Engineer: The target is an UrcA family protein from an Alphaproteobacteria bacterium: MSRQLTLQATLILFLSAGPSAACDPEEMINELRAQCRDAITSAVTLIEPLKPALAAPDRNTVESKIKEATELCNSDKYSDGYTVTAKLARFIGHLEARSGIAPQL

The starting binder is a nanobody, numbered sequentially along its chain: EVQLVESGGGQVETGGSLRLSCQASGSLSSLISVAWFRQRPGKEREFVATIYISFDVKTYGSSVKGRFTISRDNAKSTVYLQMNSLKPEDTAVYYCYAQLRSGNSWGQGTQVTVSS

A model of the two together, with the target as the first chain:
Amino acid sequence: MSRQLTLQATLILFLSAGPSAACDPEEMINELRAQCRDAITSAVTLIEPLKPALAAPDRNTVESKIKEATELCNSDKYSDGYTVTAKLARFIGHLEARSGIAPQL
Amino acid sequence: EVQLVESGGGQVETGGSLRLSCQASGSLSSLISVAWFRQRPGKEREFVATIYISFDVKTYGSSVKGRFTISRDNAKSTVYLQMNSLKPEDTAVYYCYAQLRSGNSWGQGTQVTVSS
């Protein structure tokens, strides 16, 4: 009873007290862009430990995919941005396997 | 945790240039990316530019591409935003934002005012 009331009161307070809690179309687009870019950053985090051992062709592929995905996210092509990011993540998994490095889960 | 301090803001005429600096409290090599965002009057923060530190990959928002350049100086632990051909629409508070493996951090912002 009191725990559920406290959680509900906290949620209502955050929603009702926020000066810009409204669903502004520009705010929603910026959030979609941010989420798209955050996915890329997550993939970059996974590849960073492999960078010292990357041969030039693999390094060039990684750099190209980071740039491509980021430009797609910033051009509001979120589905395409996520697709490129997923392909990058798959490539990173392949590189980890080749290098004998355990997958980062 | 990283501290970010922006500087270089100010007032400039339309067509002018400014260079913003974002100094990090530690080595840039500990960061995944550094970005500039801006908040125009009455608007939400919007993306301006990013640099991925390890790979030196740079990207820009469509409204600033060709006019703004992001760069860095590792020795000074500083990321720069060179802003050329400034327009009144570029008037905003500019924020530095960093992503690390263990979180993220925002600077306090620096005001840029472009007068007509």
């Amino acid at each position: 009873m009191s725990r559920q009331l406290t959680l509900q009161a906290t949620l209502i307070l955050f929603l009702s007290a926020g000066p810009s809690a409204a669903c502004d179309p520009e705010e929603m687009i910026n959030e979609l862009r941010a989420q798209c870019r955050d996915a890329i950053t997550s993939a970059v985090t996974l590849i960073e430990p492999l960078k010292p051992a990357l041969a030039a062709p693999d390094r060039n592929t990684v750099e190209s995919k980071i740039k491509e995905a980021t430009e797609l996210c910033n051009s509001d092509k979120y589905s395409d941005g996520y697709t490129v990011t997923a392909k990058l993540a798959r490539f990173i998994g392949h590189l980890e396997a080749r290098s004998g490095i355990a997958p980062q889960l | 945790e990283v501290q970010l301090v922006e500087s270089g803001g100010g007032q400039v005429e339309t067509g002018g240039s400014l260079r913003l600096s974002c100094q990090a409290s530690g080595s840039l090599s500990s960061l995944i990316s550094v970005a500039w965002f801006r908040q125009r009057p009455g608007k939400e923060r919007e993306f301006v530019a990013t640099i991925y530190i390890s790979f030196d990959v740079k990207t820009y928002g469509s409204s600033v591409k060709g006019r703004f350049t992001i760069s860095r100086d590792n020795a000074k632990s500083t990321v720069y935003l060179q802003m050329n051909s400034l327009k009144p629409e570029d008037t905003a508070v500019y924020y530095c934002y960093a992503q690390l493996r263990s979180g993220n951090s925002w600077g306090q912002g620096t005001q840029v005012t472009v007068s007509s």

How does it sit?

Analyst: It lies across a helical face. In its CDR2 loop, Tyr52, Phe55 and Val57 cover a patch including target Ile40, Val44, Ile47 and Ile66. CDR1 adds Ile32 against Val44, CDR3 reaches target Asp38, Thr41 and Thr45, and the framework meets target Arg37. All structures and binding changes here are computed, and none has been checked by measurement.

Engineer: Weaker or stronger: the binder with V57G in CDR2?

Analyst: Much weaker, by prediction. Val57 rests against target Glu63, Ile66 and Lys67, and with glycine no reliable pose emerges. Losing the side chain probably leaves a gap and loosens the loop.

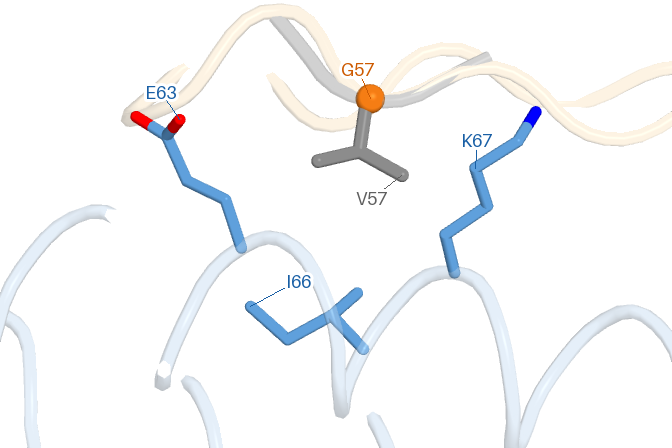
V57G overlaid on the earlier pose near target Glu63, Ile66 and Lys67, with old side chains gray, new ones orange and target residues blue. Here and below, any dashes link polar atoms that lie close in one sampled model; the description keeps to bonds found in a majority of the models.

Engineer: Does combining I32R in CDR1 with S54D and T59K in CDR2 reduce the hold?

Analyst: Yes, the predicted hold drops sharply, and the placement becomes uncertain. In the parent sequence, Ile32 touches target Val44, Ser54 hydrogen-bonds to Glu48 and Lys51, and Thr59 meets Thr70. Charge beside Val44 or an acid beside Glu48 could hurt, but the swaps can't be separated.

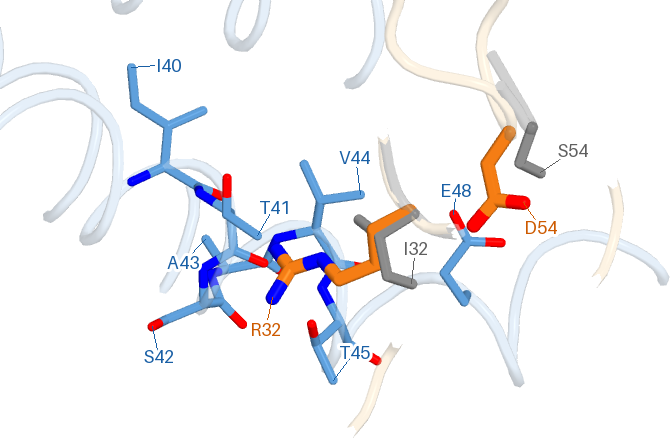
I32R and S54D overlaid on the earlier pose near target Val44 and Glu48.

Engineer: Which binds more tightly, the parent sequence or a mutant with V57A and, in CDR3, R101L?

Analyst: The parent sequence is predicted to. Ala57 reaches only target Glu63. Leu101 still touches target Thr45, but lacks arginine's hydrogen bond to that backbone and its contact with Pro49. Either swap could contribute.

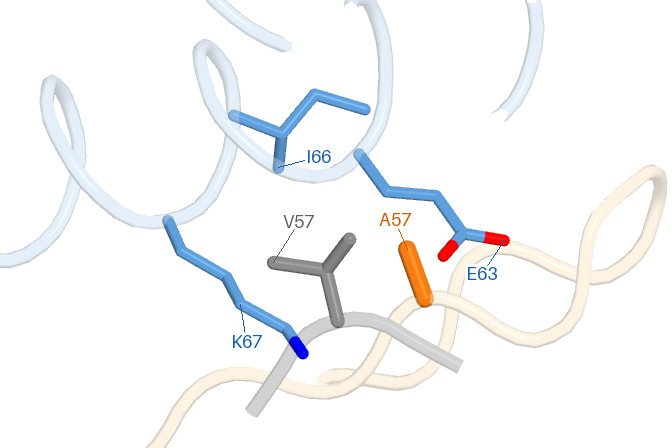
V57A beside target Glu63, Ile66 and Lys67.

Engineer: True or false: F55N in CDR2 strengthens binding.

Analyst: False; predicted binding gets weaker. Phe55 lies against target Ile47, Lys51, Val62 and Glu63, while the mutant has no dependable pose. A small polar amide probably covers that largely greasy surface poorly.

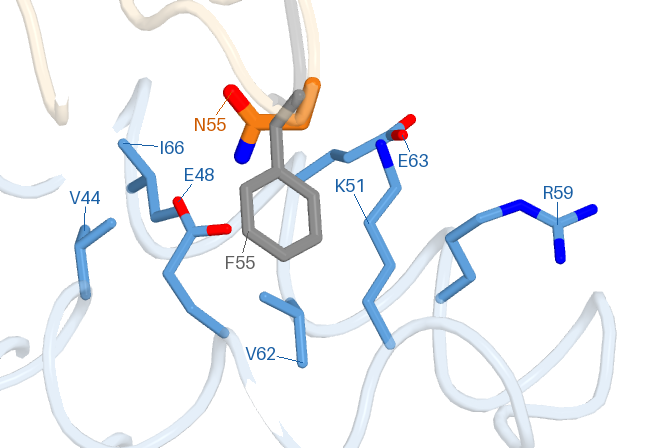
F55N overlaid on the earlier pose near target Lys51, Val62 and Glu63.

Engineer: Is V57A alone worth synthesizing for tighter binding?

Analyst: No, it is expected to bind worse. Alanine again loses target Ile66 and Lys67. Binder Tyr52 picks up Thr41 but loses its hydrogen bond to Thr70, and binder Ile32 and Phe37 lose contacts too. Valine's bulk seems to brace the wider interface.

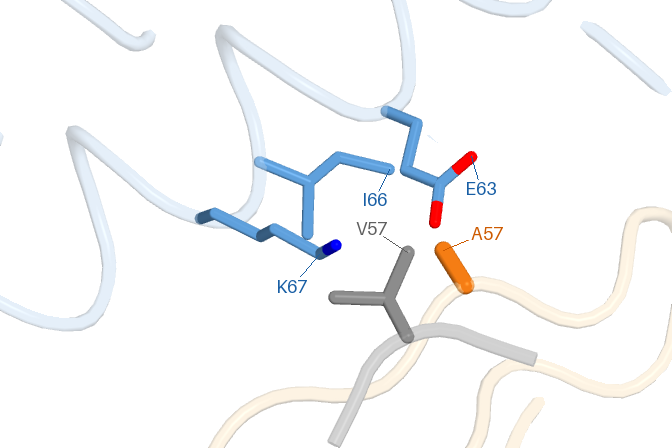
V57A next to target Glu63, Ile66 and Lys67.

Engineer: Suppose L100G goes into CDR3. What happens?

Analyst: Predicted binding increases, and this mutant becomes the parent sequence. Neither leucine nor glycine touches the target consistently, so contacts don't explain the gain. Glycine may let the loop settle more easily.

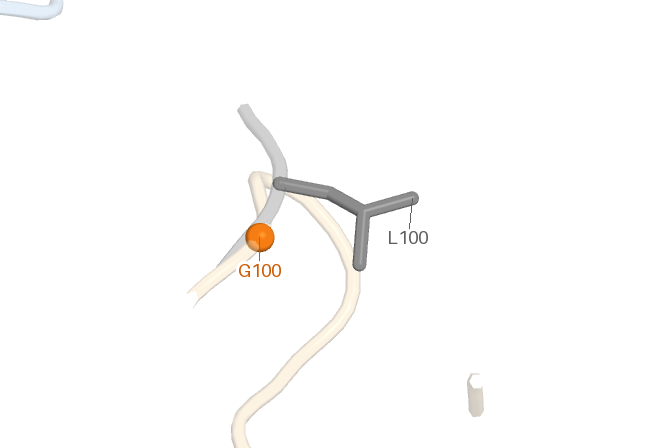
L100G, with no target residue close enough to draw.

Engineer: Weaker or stronger with L31F and S33D, both in CDR1?

Analyst: Stronger in the prediction, so both carry forward. Asp33 forms a salt bridge with target Arg37, where serine had no lasting contact, and binder Thr50 gains a hydrogen bond to that arginine. Position 31 makes no stable contact either way. The bridge is a tempting explanation, but this pair doesn't isolate it.

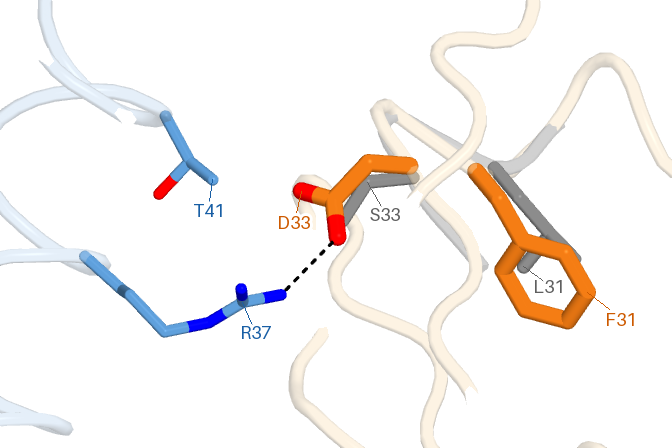
S33D and L31F, with target Arg37 and Thr41.

Engineer: Do A35I in CDR1 and K58P in CDR2 loosen the grip?

Analyst: Yes, the computed grip is far looser. Ala35 grazes target Arg37 and the Lys58 backbone hydrogen-bonds to target Lys67; neither replacement keeps its contact. Binder Asp33 also loses its salt bridge. Proline restricts the backbone and cannot donate a hydrogen bond, though isoleucine's bulk may also matter.

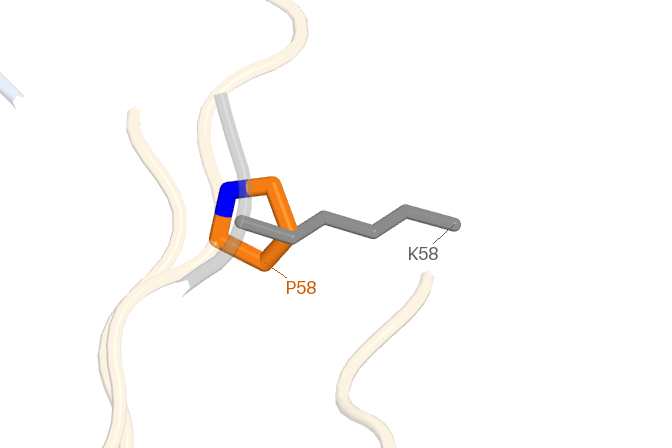
K58P, with no target residue near enough to show.

Engineer: Compare the parent sequence with T59R in CDR2 plus N104L in CDR3. Which binds better?

Analyst: The parent sequence, by a wide predicted margin. Thr59 fits against target Lys67, Thr70 and Glu71, and Asn104 brushes Asp38. The mutant can't be placed reliably. Arginine may crowd that spot, or leucine may suit the acid poorly.

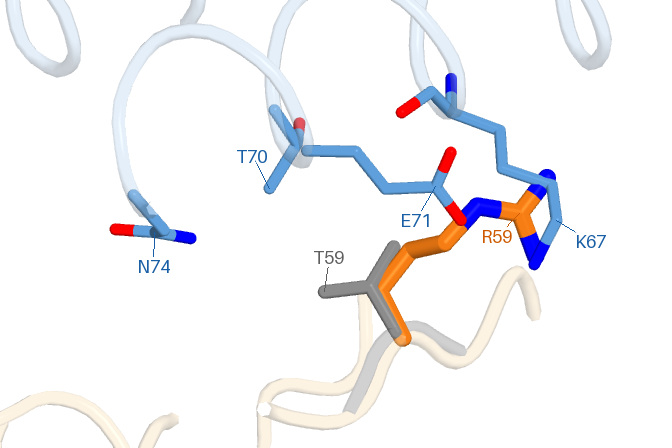
T59R overlaid on the earlier pose near target Lys67, Thr70 and Glu71.

Engineer: True or false: S54R and F55M in CDR2, with S102R in CDR3, strengthen binding.

Analyst: True, modelled binding improves, and all three join the parent sequence. Arg54 keeps serine's backbone hydrogen bond to target Lys51 and adds a salt bridge to Glu48. Flexible, nonpolar Met55 keeps Ile47, Lys51 and Ile66, gives up Val44, Val62 and Glu63, and gains Glu48 and a backbone bond to Lys51. Position 102 has no regular contact before or after. The credit belongs to the set.

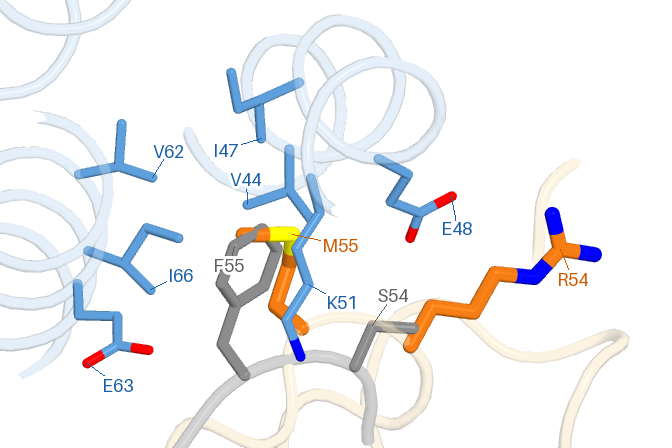
F55M and S54R among target Ile47, Glu48, Lys51 and Ile66.

Engineer: Is a mutant with Y52G and D56Q in CDR2 and Y97R in CDR3 worth making?

Analyst: No, its predicted binding is far worse, with no trustworthy pose. Tyr52 spans target Ile40, Val44, Ile66 and Thr70, and hydrogen-bonds to Thr70. Asp56 and Tyr97 only skim target Lys51 and Arg37, so removing the Tyr52 ring is the likeliest cause, though unproven.

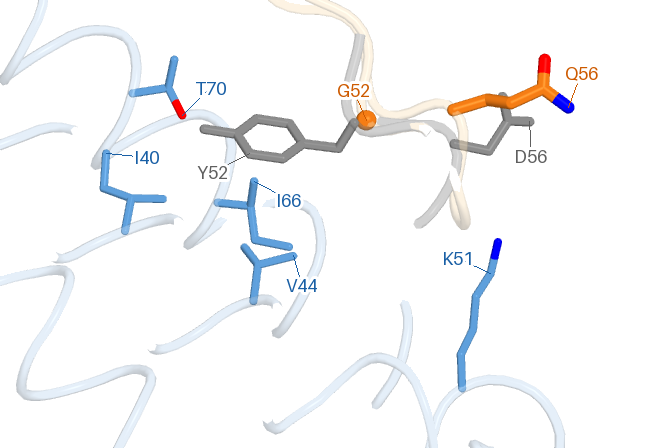
Y52G and D56Q overlaid on the earlier pose near target Ile40, Val44, Lys51 and Thr70.

Engineer: What happens with Y52K and R54V in CDR2?

Analyst: Predicted binding decreases steeply, and the pose is uncertain. Lysine brings charge to tyrosine's hydrophobic patch, and valine cannot replace arginine's salt bridge to target Glu48. Both are plausible costs.

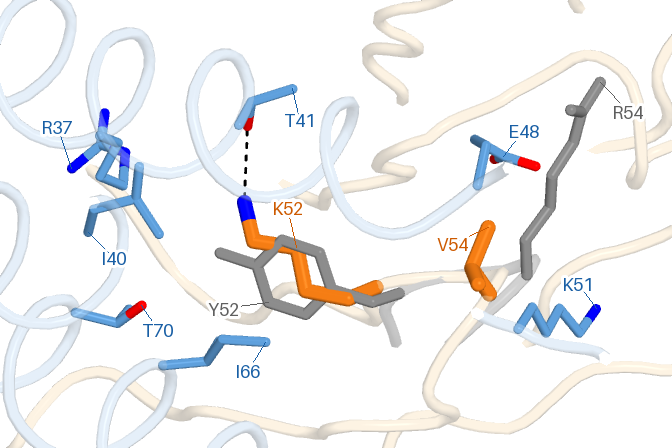
Y52K and R54V with target Ile40, Glu48, Ile66 and Thr70.

Engineer: Weaker or stronger with T50S in CDR2?

Analyst: Neither; predicted binding is about the same, so Thr50 stays. Both residues make only glancing contact with target Arg37 and Thr70. Some hydrogen bonds shift elsewhere, but the methyl group seems to matter little.

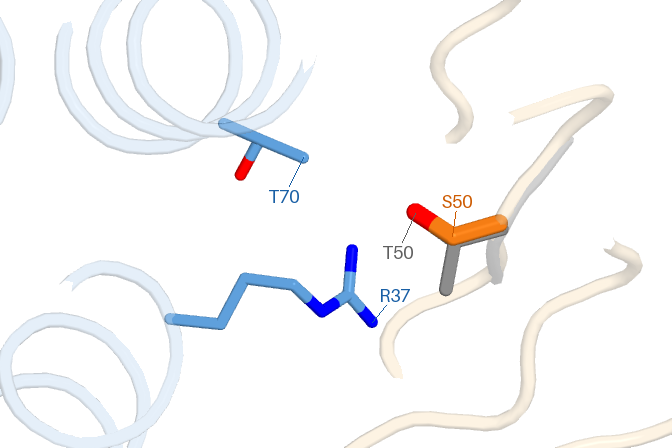
T50S near target Arg37 and Thr70.

Engineer: Does reverting with R54S reduce the hold?

Analyst: Yes, the predicted hold falls greatly. Serine hydrogen-bonds to target Glu48 and Lys51, but the salt bridge is gone. Neighbouring Met55 also loses Glu48, Ile66 and its backbone bond to Lys51. This single swap suggests arginine both complements the acid and helps seat the methionine.

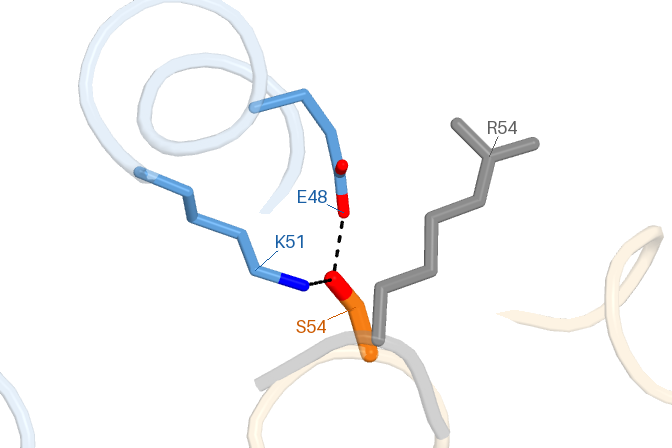
R54S beside target Glu48 and Lys51.

Engineer: Which binds more tightly, the parent sequence or the CDR1 reversion D33S?

Analyst: The D33S mutant, by prediction, and it becomes the parent sequence. Ser33 gives up the bridge to target Arg37 and just grazes Thr41. Meanwhile, binder Glu44 pairs with target Arg33, Phe47 meets Thr70, and Gln99 hydrogen-bonds to Asp38. A salt bridge may not repay the cost of stripping water from its charges. The earlier gain might have come from Phe31, though that is not tested alone.

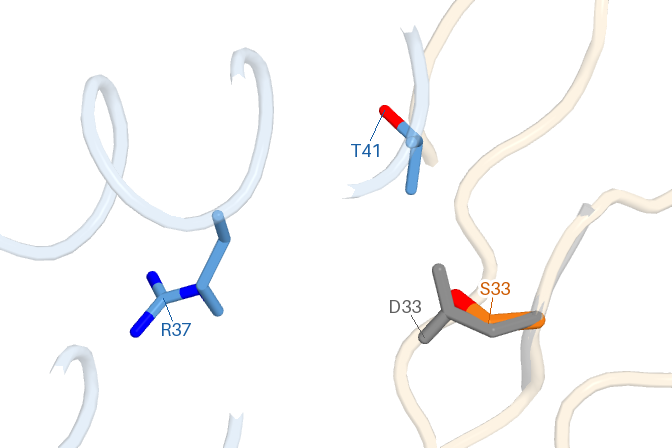
D33S near target Arg37 and Thr41.

Engineer: True or false: I32H in CDR1 with M55Q in CDR2 strengthens binding.

Analyst: False; computed binding gets much weaker, with no convincing pose. Ile32 lies on target Thr41, Val44 and Thr45, and Met55 covers Ile47 and Ile66. Both replacements are more polar, which probably suits these surfaces poorly.

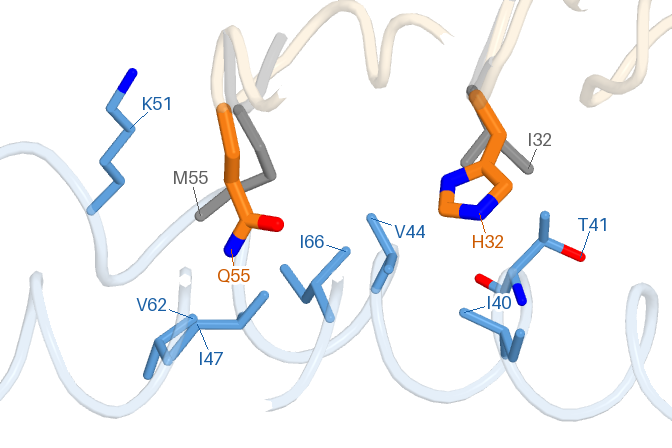
M55Q and I32H overlaid on the earlier pose near target Thr41, Val44, Ile47 and Ile66.

Engineer: Is Y52N with K58R in CDR2, plus Y97I in CDR3, worth synthesizing?

Analyst: No, it is expected to bind far worse, and its placement is unresolved. Lys58 and Tyr97 scarcely reach target Lys67 and Arg37. Asparagine can hydrogen-bond but cannot cover what Tyr52 does, so I suspect that swap most, although it isn't isolated.

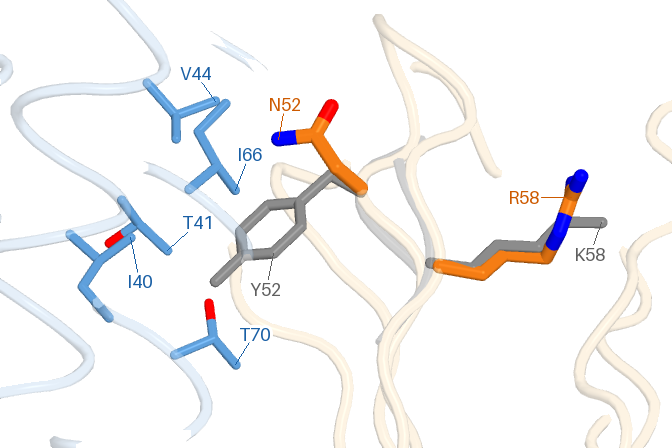
Y52N and K58R overlaid on the earlier pose near target Ile40, Val44, Ile66 and Thr70.

Engineer: Suppose I32T, R54Y and R101H go in, one per loop. What happens?

Analyst: Predicted binding decreases heavily, and the binder docks differently. Thr32 leaves the target's Val44 patch for Glu63. Both arginines contact target Glu48 in the parent sequence, whereas Tyr54 meets Lys67 and His101 brushes Asn60. Losing those anchors together may explain the move.

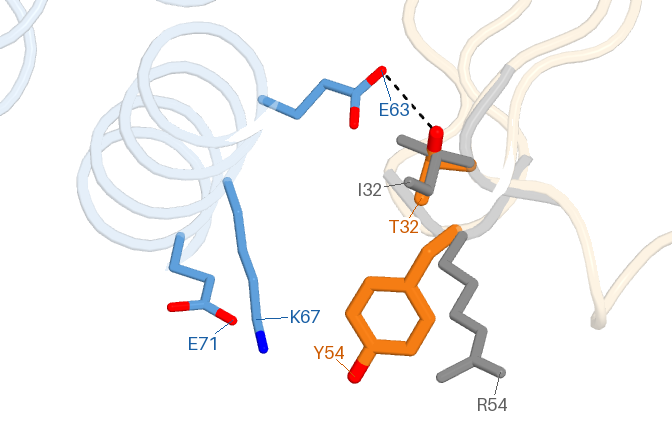
I32T and R54Y near target Glu63, Lys67 and Glu71, with the old binder overlaid on the new pose.

Engineer: Weaker or stronger with M55Y and V57L in CDR2 and N104G in CDR3?

Analyst: Much weaker, by prediction, and the pose shifts. Tyr55 keeps target Ile47 and Lys51 but loses Glu48 and Ile66. Leu57 retains only Glu63, and Gly104 drops asparagine's hydrogen bond to Asp38. Binder Ile32 and Tyr52 lose packing too. The larger side chains may fit poorly, but no single swap can be blamed.

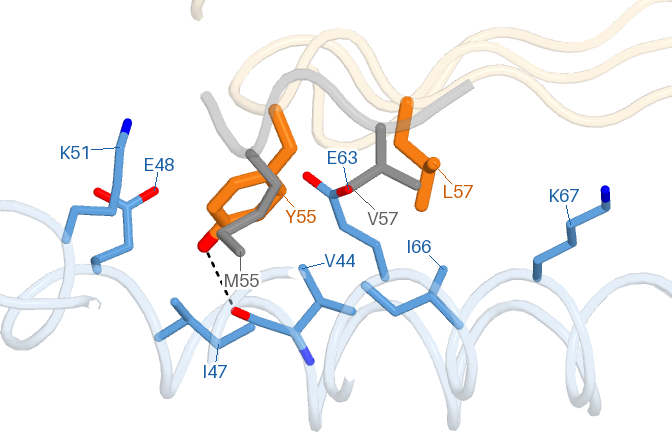
M55Y and V57L among target Ile47, Lys51, Glu63 and Ile66.

Engineer: Which design comes out best overall?

Analyst: The one carrying L31F, S54R, F55M, L100G and S102R: EVQLVESGGGQVETGGSLRLSCQASGSLSSFISVAWFRQRPGKEREFVATIYIRMDVKTYGSSVKGRFTISRDNAKSTVYLQMNSLKPEDTAVYYCYAQGRRGNSWGQGTQVTVSS

Its predicted binding is far better than the starting design's, and its interface is modelled with confidence.

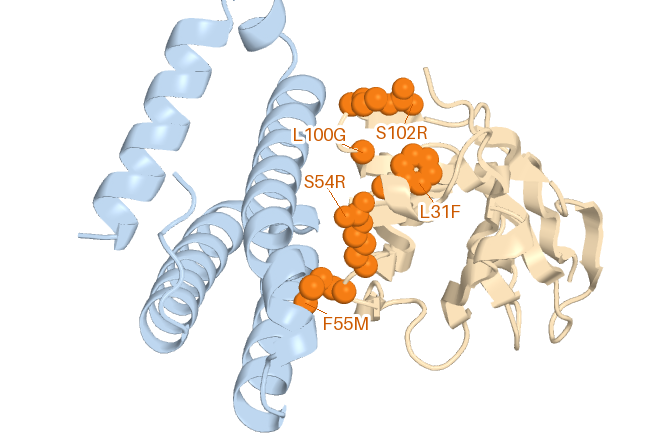
The final complex, target pale blue and binder pale orange, with side chains that differ from the start as orange spheres.

Engineer: So what does this target want from a binder?

Analyst: The predictions favor a snug hydrophobic center. Binder Tyr52 covers target Ile40, Val44 and Ile66 while hydrogen-bonding to Thr70, flanked by nonpolar Ile32, Met55 and Val57. Single swaps support valine over smaller residues at 57 and a sizeable nonpolar side chain at 55. The evidence for 32 and 52 comes from combined swaps.

Around that center, they favor arginines facing target Glu48: in the final model Arg54 packs against it and Arg101 forms the salt bridge. Binder Thr59 and Lys65 engage target Glu71, while Gln99 and Asn104 hydrogen-bond to Asp38. Serine beats aspartate at binder position 33, and glycine beats leucine at 100.

The predictions argue against shrinking the central side chains, putting polar or charged groups on the hydrophobic patch, and assuming that extra bulk or another salt bridge must help.